# Fitting an antibody Fv to an ECF sigma factor

A lone tryptophan sits in a proline-rich tail, following helices crowded with charged side chains. This is our target, an ECF-subfamily RNA polymerase sigma-70 factor from Actinomycetes, possibly just one domain of it. Nothing here is assayed: a model predicts every structure and every effect on binding.

Target: MVELNRAVAVSMAQGPAAALRIVDELAAAGALSTSHLLPTVRGELLTRVGRTDEARTELERSVRLCGNERERVVLVSKLAVSDSPSRPWRPS

Starting Fv: VH: QVQLVESGGGLIQPGGSLRLSCAASGFTVSEYWMSWVRQAPGKGLEWVSVIISSTKIGYADSVKGRFTISRDNSKNTLYLQMNSLRAEDTAVYYCARGRSGQLILAYWGQGTLVTVSS VL: QSALTQPPSASGSPGQSVTISCTGTSSDVEKYDDVSWYQQHPGKAPKLMIYEDSIRPSGVPDRFSGSKSGNTASLTVSGLQAEDEADYYCSSRPKGKLRLVFGGGTKLTVL

Structure prediction before any mutation:
């Protein structure tokens, strides 16, 4: 969790590419493997670097892992914006 | 669109060295977790190695110290340097791409055969 | 070190259902992440059929389904067809490690 907060701060200070390296190290270590927080942050960073298909995949994973209804509604809203009307969301 | 093409396999004597290549197209190699998986004739799948970054690499115990995974981003190519080869390294070697941020192998090449025999 | 155990073979008649199991060597489910399933026809590369225990990639027929209970994952192939005759492998990542484990494989025969 502390490392995830650091990635968010690095994203603001140094940009999303630098933050993605931190998030990928967390994923490689198996950190937060049952939490929706890691794929949520990763998906937002991927969106900012223009890797939109991967971002959608990560947000779909975040929705599947999310146990909180309010947070799930927010995540689903983000998927709708990221996928646009011409590409409906699909689990894959 | 995503395509992985392995090359560099062949017949080599025990103790020899061989370098496998995996040419990738339809995606950028450095953006995904890239793996090598091997399969001995008539046997099951065995994961060999994964590269996430220059500092995050995993190896199976059976190859640690002998095999080196690497990539060349300018050529969009993954490599497996195999040294001190043994008979039990005989296998078809597959290059595989993970799903983004996961060790879940969504795309596979056709494989290249390595035979280690005297 | 850790192993995923599959039966070496399974069989069924066309139209029937077959379930293939994949069991961790530990009684603790927390030792492995989610499970994936791969199909391999002779001479071909493996194909991802199921990931995250139960999710089908695009293009995989819905007659393939996955589930997990305790330390045992299951792949069920319903409406069995001749082309389903293949080897099937489960895989998972040991928790906290950067490595992947495959089960020993199950040869599915369509009778």
């Amino acid at each position: 969790m502390v490392e995830l907060n650091r990635a968010v701060a690095v994203s603001m200070a140094q940009g999303p590419a630098a933050a993605l390296r931190i998030v990928d190290e967390l994923a490689a270590a198996g950190a937060l493997s049952t939490s929706h927080l890691l794929p949520t942050v990763r998906g937002e960073l991927l969106t900012r670097v223009g890797r939109t298909d991967e971002a959608r995949t990560e947000l779909e994973r975040s929705v599947r892992l999310c146990g909180n209804e309010r947070e799930r509604v927010v995540l689903v809203s983000k998927l709708a914006v990221s996928d646009s009307p011409s590409r409906p969301w699909r689990p894959s | 669109q995503v395509q992985l093409v392995e090359s560099g396999g062949g017949l080599i004597q025990p103790g020899g060295s061989l370098r496998l290549s995996c040419a990738a197209s339809g995606f950028t190699v450095s953006e995904y977790w890239m793996s090598w998986v091997r399969q001995a004739p008539g046997k099951g799948l065995e994961w060999v190695s994964v590269i996430i970054s220059s500092t995050k690499i995993g190896y199976a115990d059976s190859v640690k110290g002998r095999f080196t995974i690497s990539r060349d981003n300018s050529k969009n190519t993954l490599y497996l340097q195999m040294n001190s080869l043994r008979a039990e390294d005989t296998a078809v070697y597959y290059c595989a791409r993970g799903r983004s941020g996961q060790l879940i192998l969504a795309y596979w090449g056709q494989g290249t055969l390595v035979t280690v025999s005297s | 070190q850790s192993a995923l155990t599959q039966p070496p073979s399974a069989s069924g008649s066309p139209g029937q259902s077959v379930t293939i199991s994949c069991t961790g060597t530990s009684s603790d489910v927390e030792k492995y992440d989610d499970v994936s399933w791969y199909q391999q026809h002779p001479g071909k590369a493996p194909k991802l059929m199921i990931y995250e225990d139960s999710i089908r990639p695009s293009g995989v027929p819905d007659r393939f389904s996955g589930s997990k209970s305790g330390n045992t994952a299951s792949l069920t192939v319903s409406g069995l067809q001749a082309e389903d005759e293949a080897d099937y492998y489960c895989s998972s990542r040991p928790k906290g490690k950067l490595r992947l484990v495959f089960g020993g494989g199950t040869k599915l025969t369509v009778l």

Numbering is sequential along each chain. Binder residues are marked VH or VL, and unmarked residues are the target's.

## The heavy-chain loops and CDR-L3

Round 1 changes VH Ser100 to Gly and VL Leu98 to Gln. The serine hydrogen-bonds to Arg42 and Glu54, and the leucine rests on Ala28. Relative to the start, the pair is predicted to strongly disfavor complex formation. No reliable pose emerges to show why.

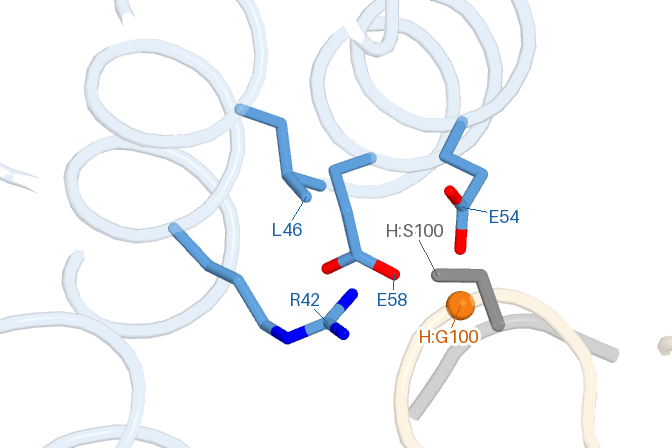
VH Ser100 to Gly near Arg42 and Glu54, with the old side chain gray, the new orange and the target's residues blue. The close-ups each come from a single predicted structure, whose polar contacts are dashed; only those that persist from model to model count as bonds in the text.

Round 2 changes VH Trp33 to Ile, VH Lys56 to Ser, VH Gly101 to Leu and VL Ser58 to His. Only the tryptophan makes firm contact, against Ala27 and Ala28. Predicted affinity falls steeply. The model cannot place this variant confidently, and no single change can be blamed.

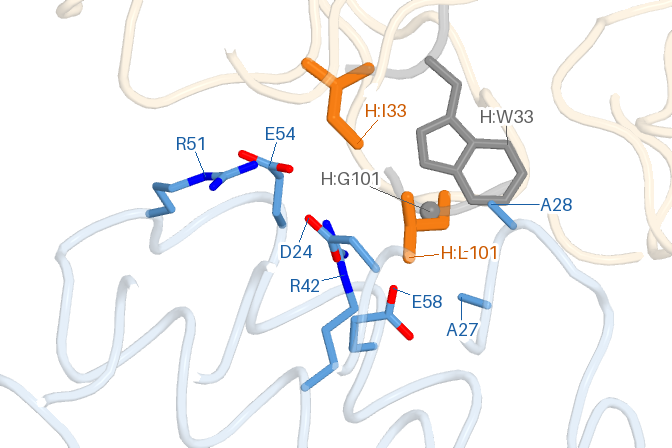
VH Gly101 to Leu and VH Trp33 to Ile near Ala27, Ala28 and Arg42.

Round 3 changes VH Glu31 to Asp, VH Lys56 to Thr, VH Gly98 to Ile and VL Asp33 to Glu. The original glutamate salt-bridges Arg51 but lies near Glu54; the others at most graze the target. The computed effect on binding is favorable, making this the running best. VH Asp31 keeps a backbone hydrogen bond to Arg51 without the salt bridge, while VH Arg99 and VH Ser100 settle against Thr57. With contacts both gained and lost, the cause is unclear.

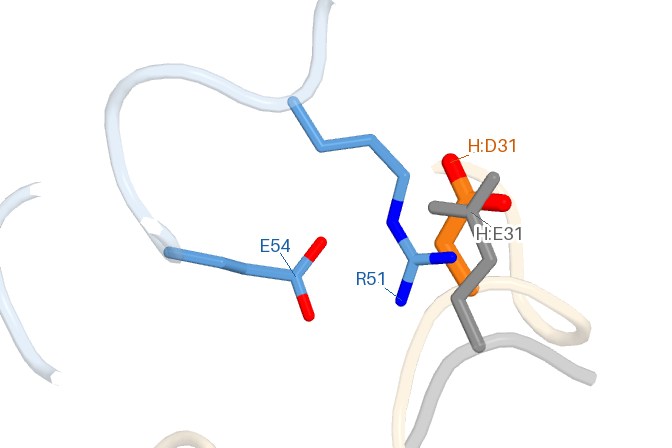
VH Glu31 to Asp beside Arg51 and Glu54.

Round 4 changes VH Gly101 to Pro, VH Ile104 to Val and VL Asp34 to Pro. The glycine skims Arg42, Glu58 and Arg61; the others make no lasting contact. According to the model, binding increases, and all three carry forward. VH Pro101 lies against Ala27, Arg42 and Glu58, VL Pro34 meets Arg61, and VH Trp33 gains a hydrogen bond to Asp24. The prolines plausibly fill space while stiffening their loops.

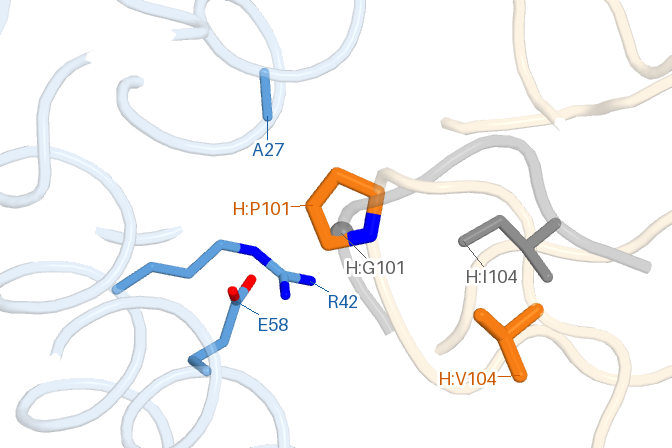
VH Gly101 to Pro and VH Ile104 to Val, with Ala27, Arg42 and Glu58.

Round 5 changes that newly packed VH Pro101 to Val, and VL Arg93 to Tyr. The arginine hydrogen-bonds to the backbone of Ala27 and Ala28. Relative to the running best, the pair seems to strongly disfavor the modelled complex. No dependable pose results, but tyrosine may be unable to replace arginine's several hydrogen-bond donors at this helix end.

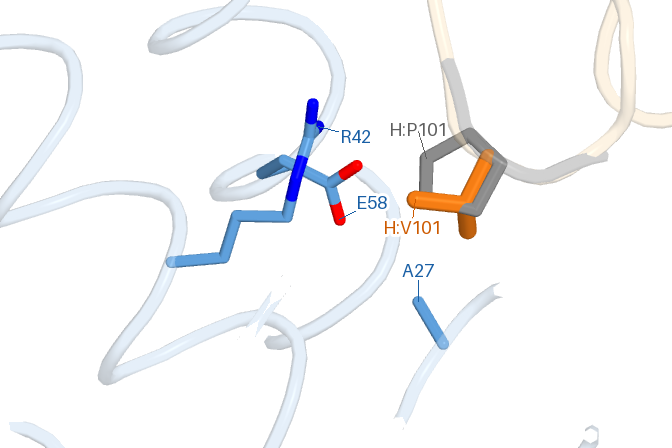
VH Pro101 to Val near Ala27, Arg42 and Glu58.

Round 6 changes VH Ile52 to Val, VL Gly96 to Leu and VL Leu98 to Val. VL Leu98 rests on Ala28, while the other two brush the same helix. The variant shows a large predicted affinity loss. VH Val52 reaches Ala28 and VL Leu96 meets Gly30, but VL Val98 nearly loses Ala28. These small shifts hardly explain the drop.

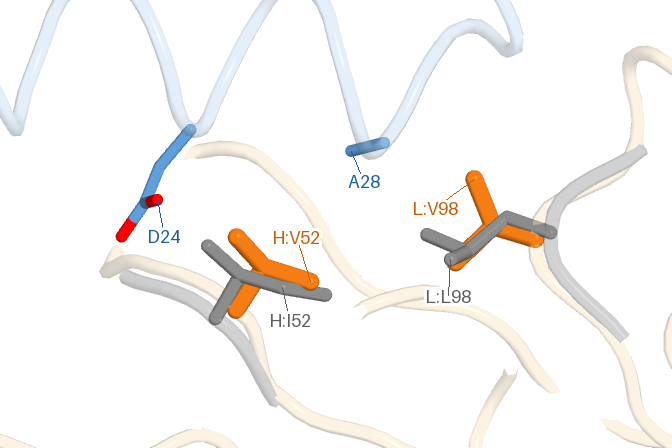
VH Ile52 to Val and VL Leu98 to Val near Asp24 and Ala28, with the old binder overlaid on the new pose.

## The light chain along Glu60, Arg61 and Arg64

Round 7 changes VH Thr56 to Tyr, VL Lys31 to Asp, VL Tyr32 to Gln and VL Glu52 to Asp. In that order, the originals hydrogen-bond to Glu25, bond to Arg64, contact Thr34, Arg61 and Leu65, and salt-bridge Arg61 and Arg64. The predicted effect is detrimental. VL positions 31 and 32 disengage, VH Tyr56 lacks the Glu25 bond, and VL Asp52 keeps both bridges without the packing. Several small losses may add up.

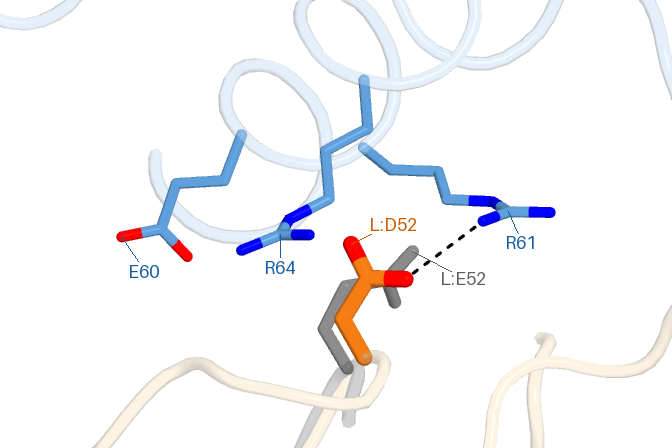
VL Glu52 to Asp beside Glu60, Arg61 and Arg64.

Round 8 changes VH Thr56 to Ser, VH Tyr107 to Phe, VL Tyr51 to Arg and VL Leu98 to Val. VL Tyr51, a framework residue, covers Thr57 and hydrogen-bonds to Glu60; the others meet Glu25, Asp53 (faintly) and Ala28. In the model, binding decreases sharply. VL Arg51 salt-bridges Glu60, but packing on Thr57, Glu25 and Ala28 fades. An exposed ion pair probably cannot repay that.

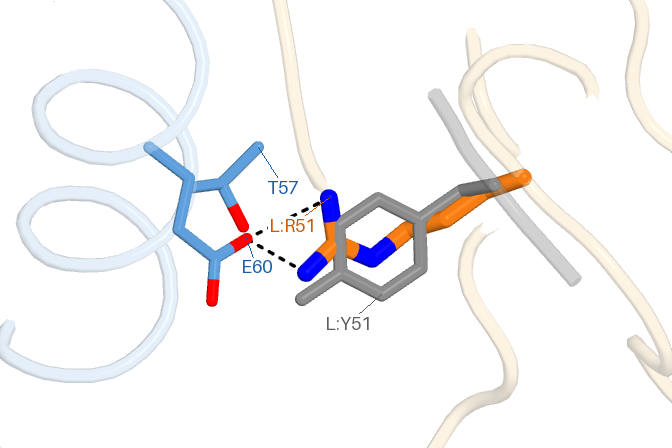
VL Tyr51 to Arg beside Thr57 and Glu60.

Round 9 changes VH Gln102 to Glu, VL Glu52 to Tyr and VL Ile55 to His. The glutamine leans on Arg61, the glutamate bridges Arg61 and Arg64, and the isoleucine touches Glu60. Against the running best, predicted complex formation is heavily disfavored. VH Glu102 and VL Glu33 now pair with Arg61, while VL Tyr52 packs along the helix. Leaving Arg64 without a counter-charge may be costly.

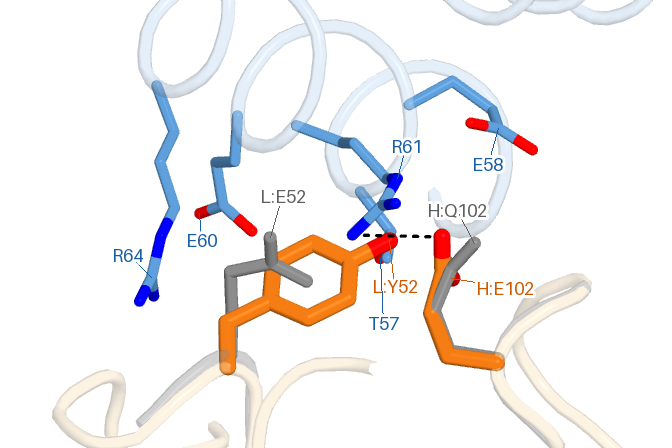
VL Glu52 to Tyr and VH Gln102 to Glu near Glu60, Arg61 and Arg64.

## CDR-H1, CDR-H3 and their light-chain neighbors

Round 10 changes VH Asp31 to Glu, VH Trp33 to Phe and VL Leu98 to Ala. The aspartate bonds to Arg51, the tryptophan bonds to Asp24 and covers Ala27 and Ala28, and the leucine touches Ala28. Predicted affinity drops far, with no trustworthy pose. Phenylalanine's lack of an indole NH may contribute.

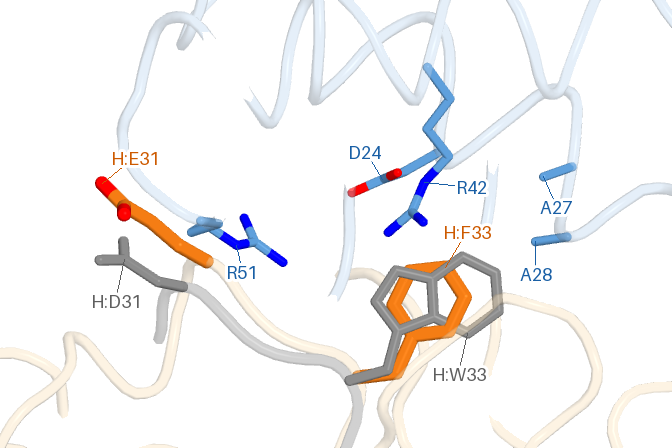
VH Trp33 to Phe and VH Asp31 to Glu near Asp24, Ala28 and Arg51.

Round 11 changes VH Arg99 to Leu and VL Val29 to Gly. The arginine rests only on Thr57, and the valine has no stable contact. The modelled effect is favorable, giving a new running best. VH Leu99 nestles among Asp53, Glu54, Thr57 and Trp89, VH Tyr107 bonds to Asp53, and VL Glu33 bridges Arg61, although VL Lys31 and VL Tyr32 lose contacts. Leucine may suit the nonpolar surface offered by the indole and the threonine methyl, but neither change is tested alone.

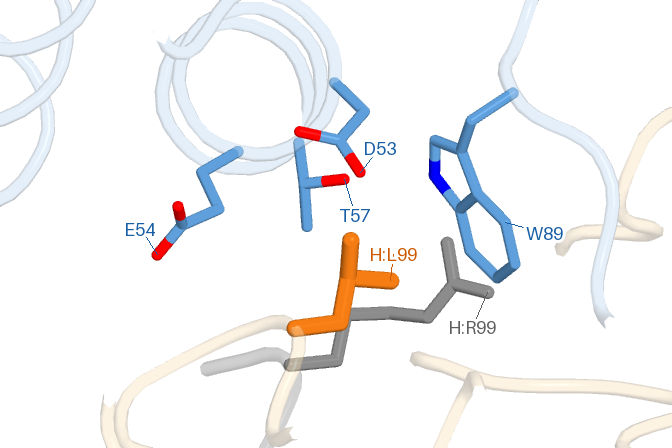
VH Arg99 to Leu among Asp53, Glu54, Thr57 and Trp89.

Round 12 changes VH Trp33 to Leu, VH Ile52 to Pro, VH Ser100 to Asn and VL Leu98 to Phe. The tryptophan holds Asp24, Ala27 and Ala28; the rest now make only glancing contact. The model predicts much weaker binding. VL Phe98 covers Ala28, but VH Leu33 scarcely reaches Asp24. Losing the indole is a likely cause, and proline may also distort CDR-H2.

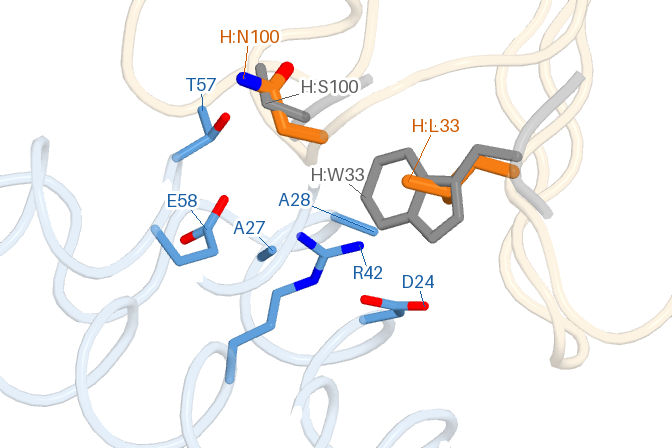
VH Trp33 to Leu and VH Ser100 to Asn near Asp24, Arg42 and Thr57.

Round 13 changes VH Gln102 to Ile, VH Ala106 to Ser, VL Glu30 to Gly and VL Ile55 to Met. The originals touch, respectively, Arg61, the tail at Trp89 and Ser92, nothing steadily, and Glu60. The computed effect is detrimental. VL Met55 retains Glu60, but VH Ser106 releases the tail and VH Ile102 slips from Arg61, which may explain the decline.

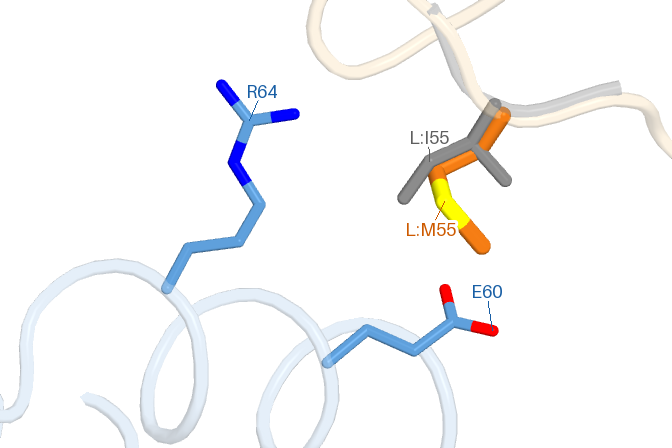
VL Ile55 to Met beside Glu60 and Arg64.

Round 14 changes VH Arg97 to Ile, VL Glu33 to Asp, VL Ser58 to Arg and VL Gly96 to Tyr. The first two salt-bridge Asp53 and Arg61 respectively, the serine touches Pro88, and the glycine grazes Ala29 and Gly30. Relative to the running best, the modelled complex is strongly disfavored. VL Tyr96 meets Gly30, but both bridges vanish and VL Arg58 approaches Arg90, suggesting an electrostatic penalty.

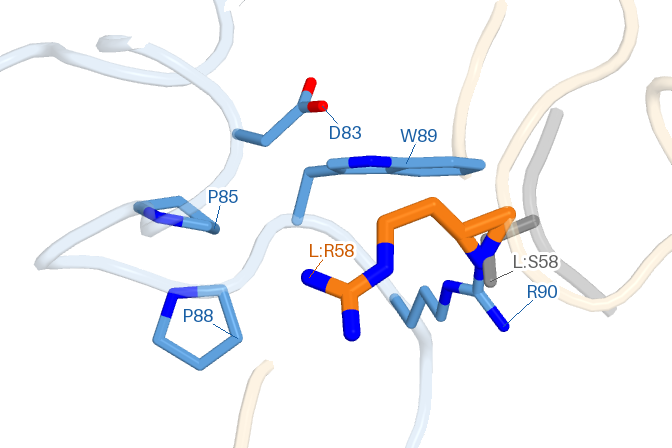
VL Ser58 to Arg near Pro88, Trp89 and Arg90.

Round 15 changes VH Leu99 to Val, VL Glu33 to Asp and VL Glu52 to Trp. The leucine spans Asp53, Glu54, Thr57 and Trp89; both glutamates bridge Arg61, and VL Glu52 also bridges Arg64. Predicted affinity suffers a large loss. VH Val99 misses Asp53, and although VL Trp52 packs broadly, all three bridges disappear. Aromatic bulk again seems a poor substitute for charge here.

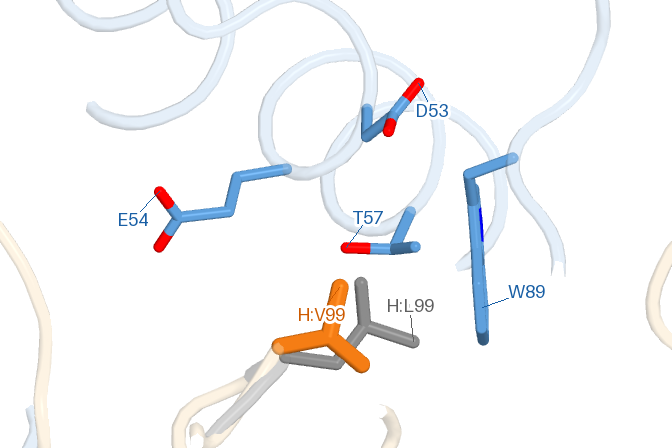
VH Leu99 to Val among Asp53, Glu54, Thr57 and Trp89.

Round 16 changes the same VH Leu99 to Ile, VH Pro101 to Tyr and VL Tyr51 to His. The proline meets Ala27 and Arg42, and the tyrosine Thr57, Glu60 and Trp89. The predicted effect is severely detrimental. VH Tyr101 gains contacts, including a bond to Arg61, but VH Ile99 largely withdraws and VL His51 keeps only Thr57. Both beta-branched replacements at VH position 99 pack less widely than leucine, so shape may matter.

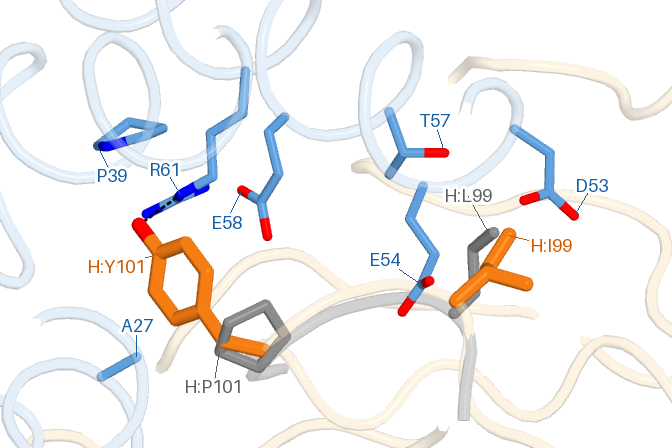
VH Pro101 to Tyr and VH Leu99 to Ile near Ala27, Thr57 and Arg61.

## The whole interface

The overall best arises in round 11 and is predicted to bind far better than the start. It carries VH Asp31, VH Thr56, VH Ile98, VH Leu99, VH Pro101, VH Val104, VL Gly29, VL Glu33 and VL Pro34.

Final Fv: VH: QVQLVESGGGLIQPGGSLRLSCAASGFTVSDYWMSWVRQAPGKGLEWVSVIISSTTIGYADSVKGRFTISRDNSKNTLYLQMNSLRAEDTAVYYCARILSPQLVLAYWGQGTLVTVSS VL: QSALTQPPSASGSPGQSVTISCTGTSSDGEKYEPVSWYQQHPGKAPKLMIYEDSIRPSGVPDRFSGSKSGNTASLTVSGLQAEDEADYYCSSRPKGKLRLVFGGGTKLTVL

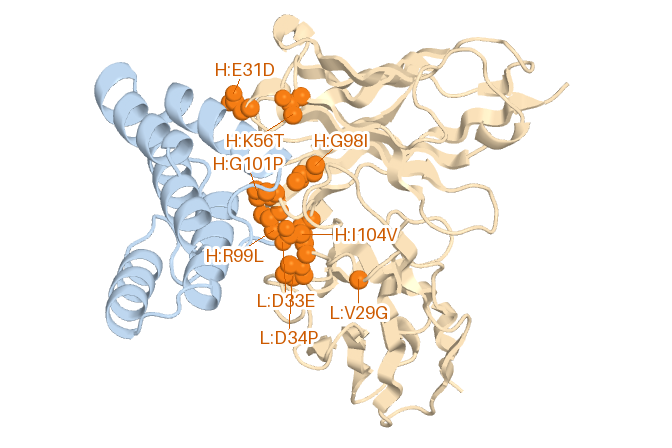
The final complex, with the target pale blue, the binder pale orange and side chains that differ from the start as orange spheres.

Because changes always come in groups, preferences at single positions remain inferences. From Asp24 to Ala28, the predictions favor an indole at VH 33, a small hydroxyl side chain at VH 56, a compact proline at VH 101 and arginine's donors at VL 93. Around Thr57 and Trp89, they favor nonpolar packing from VH Leu99, VH Ala106 and VL Tyr51. Elsewhere they favor matched charges: VH Arg97 for Asp53, VL Glu33 for Arg61, and VL Glu52 for both Arg61 and Arg64.

They disfavor designs that shrink VH Trp33, put beta-branched residues at VH 99, shorten those glutamates, make VL 52 aromatic or bring positive charge near Arg90. Every variant replacing VL Leu98 also fares poorly in the model, so the predictions favor keeping it.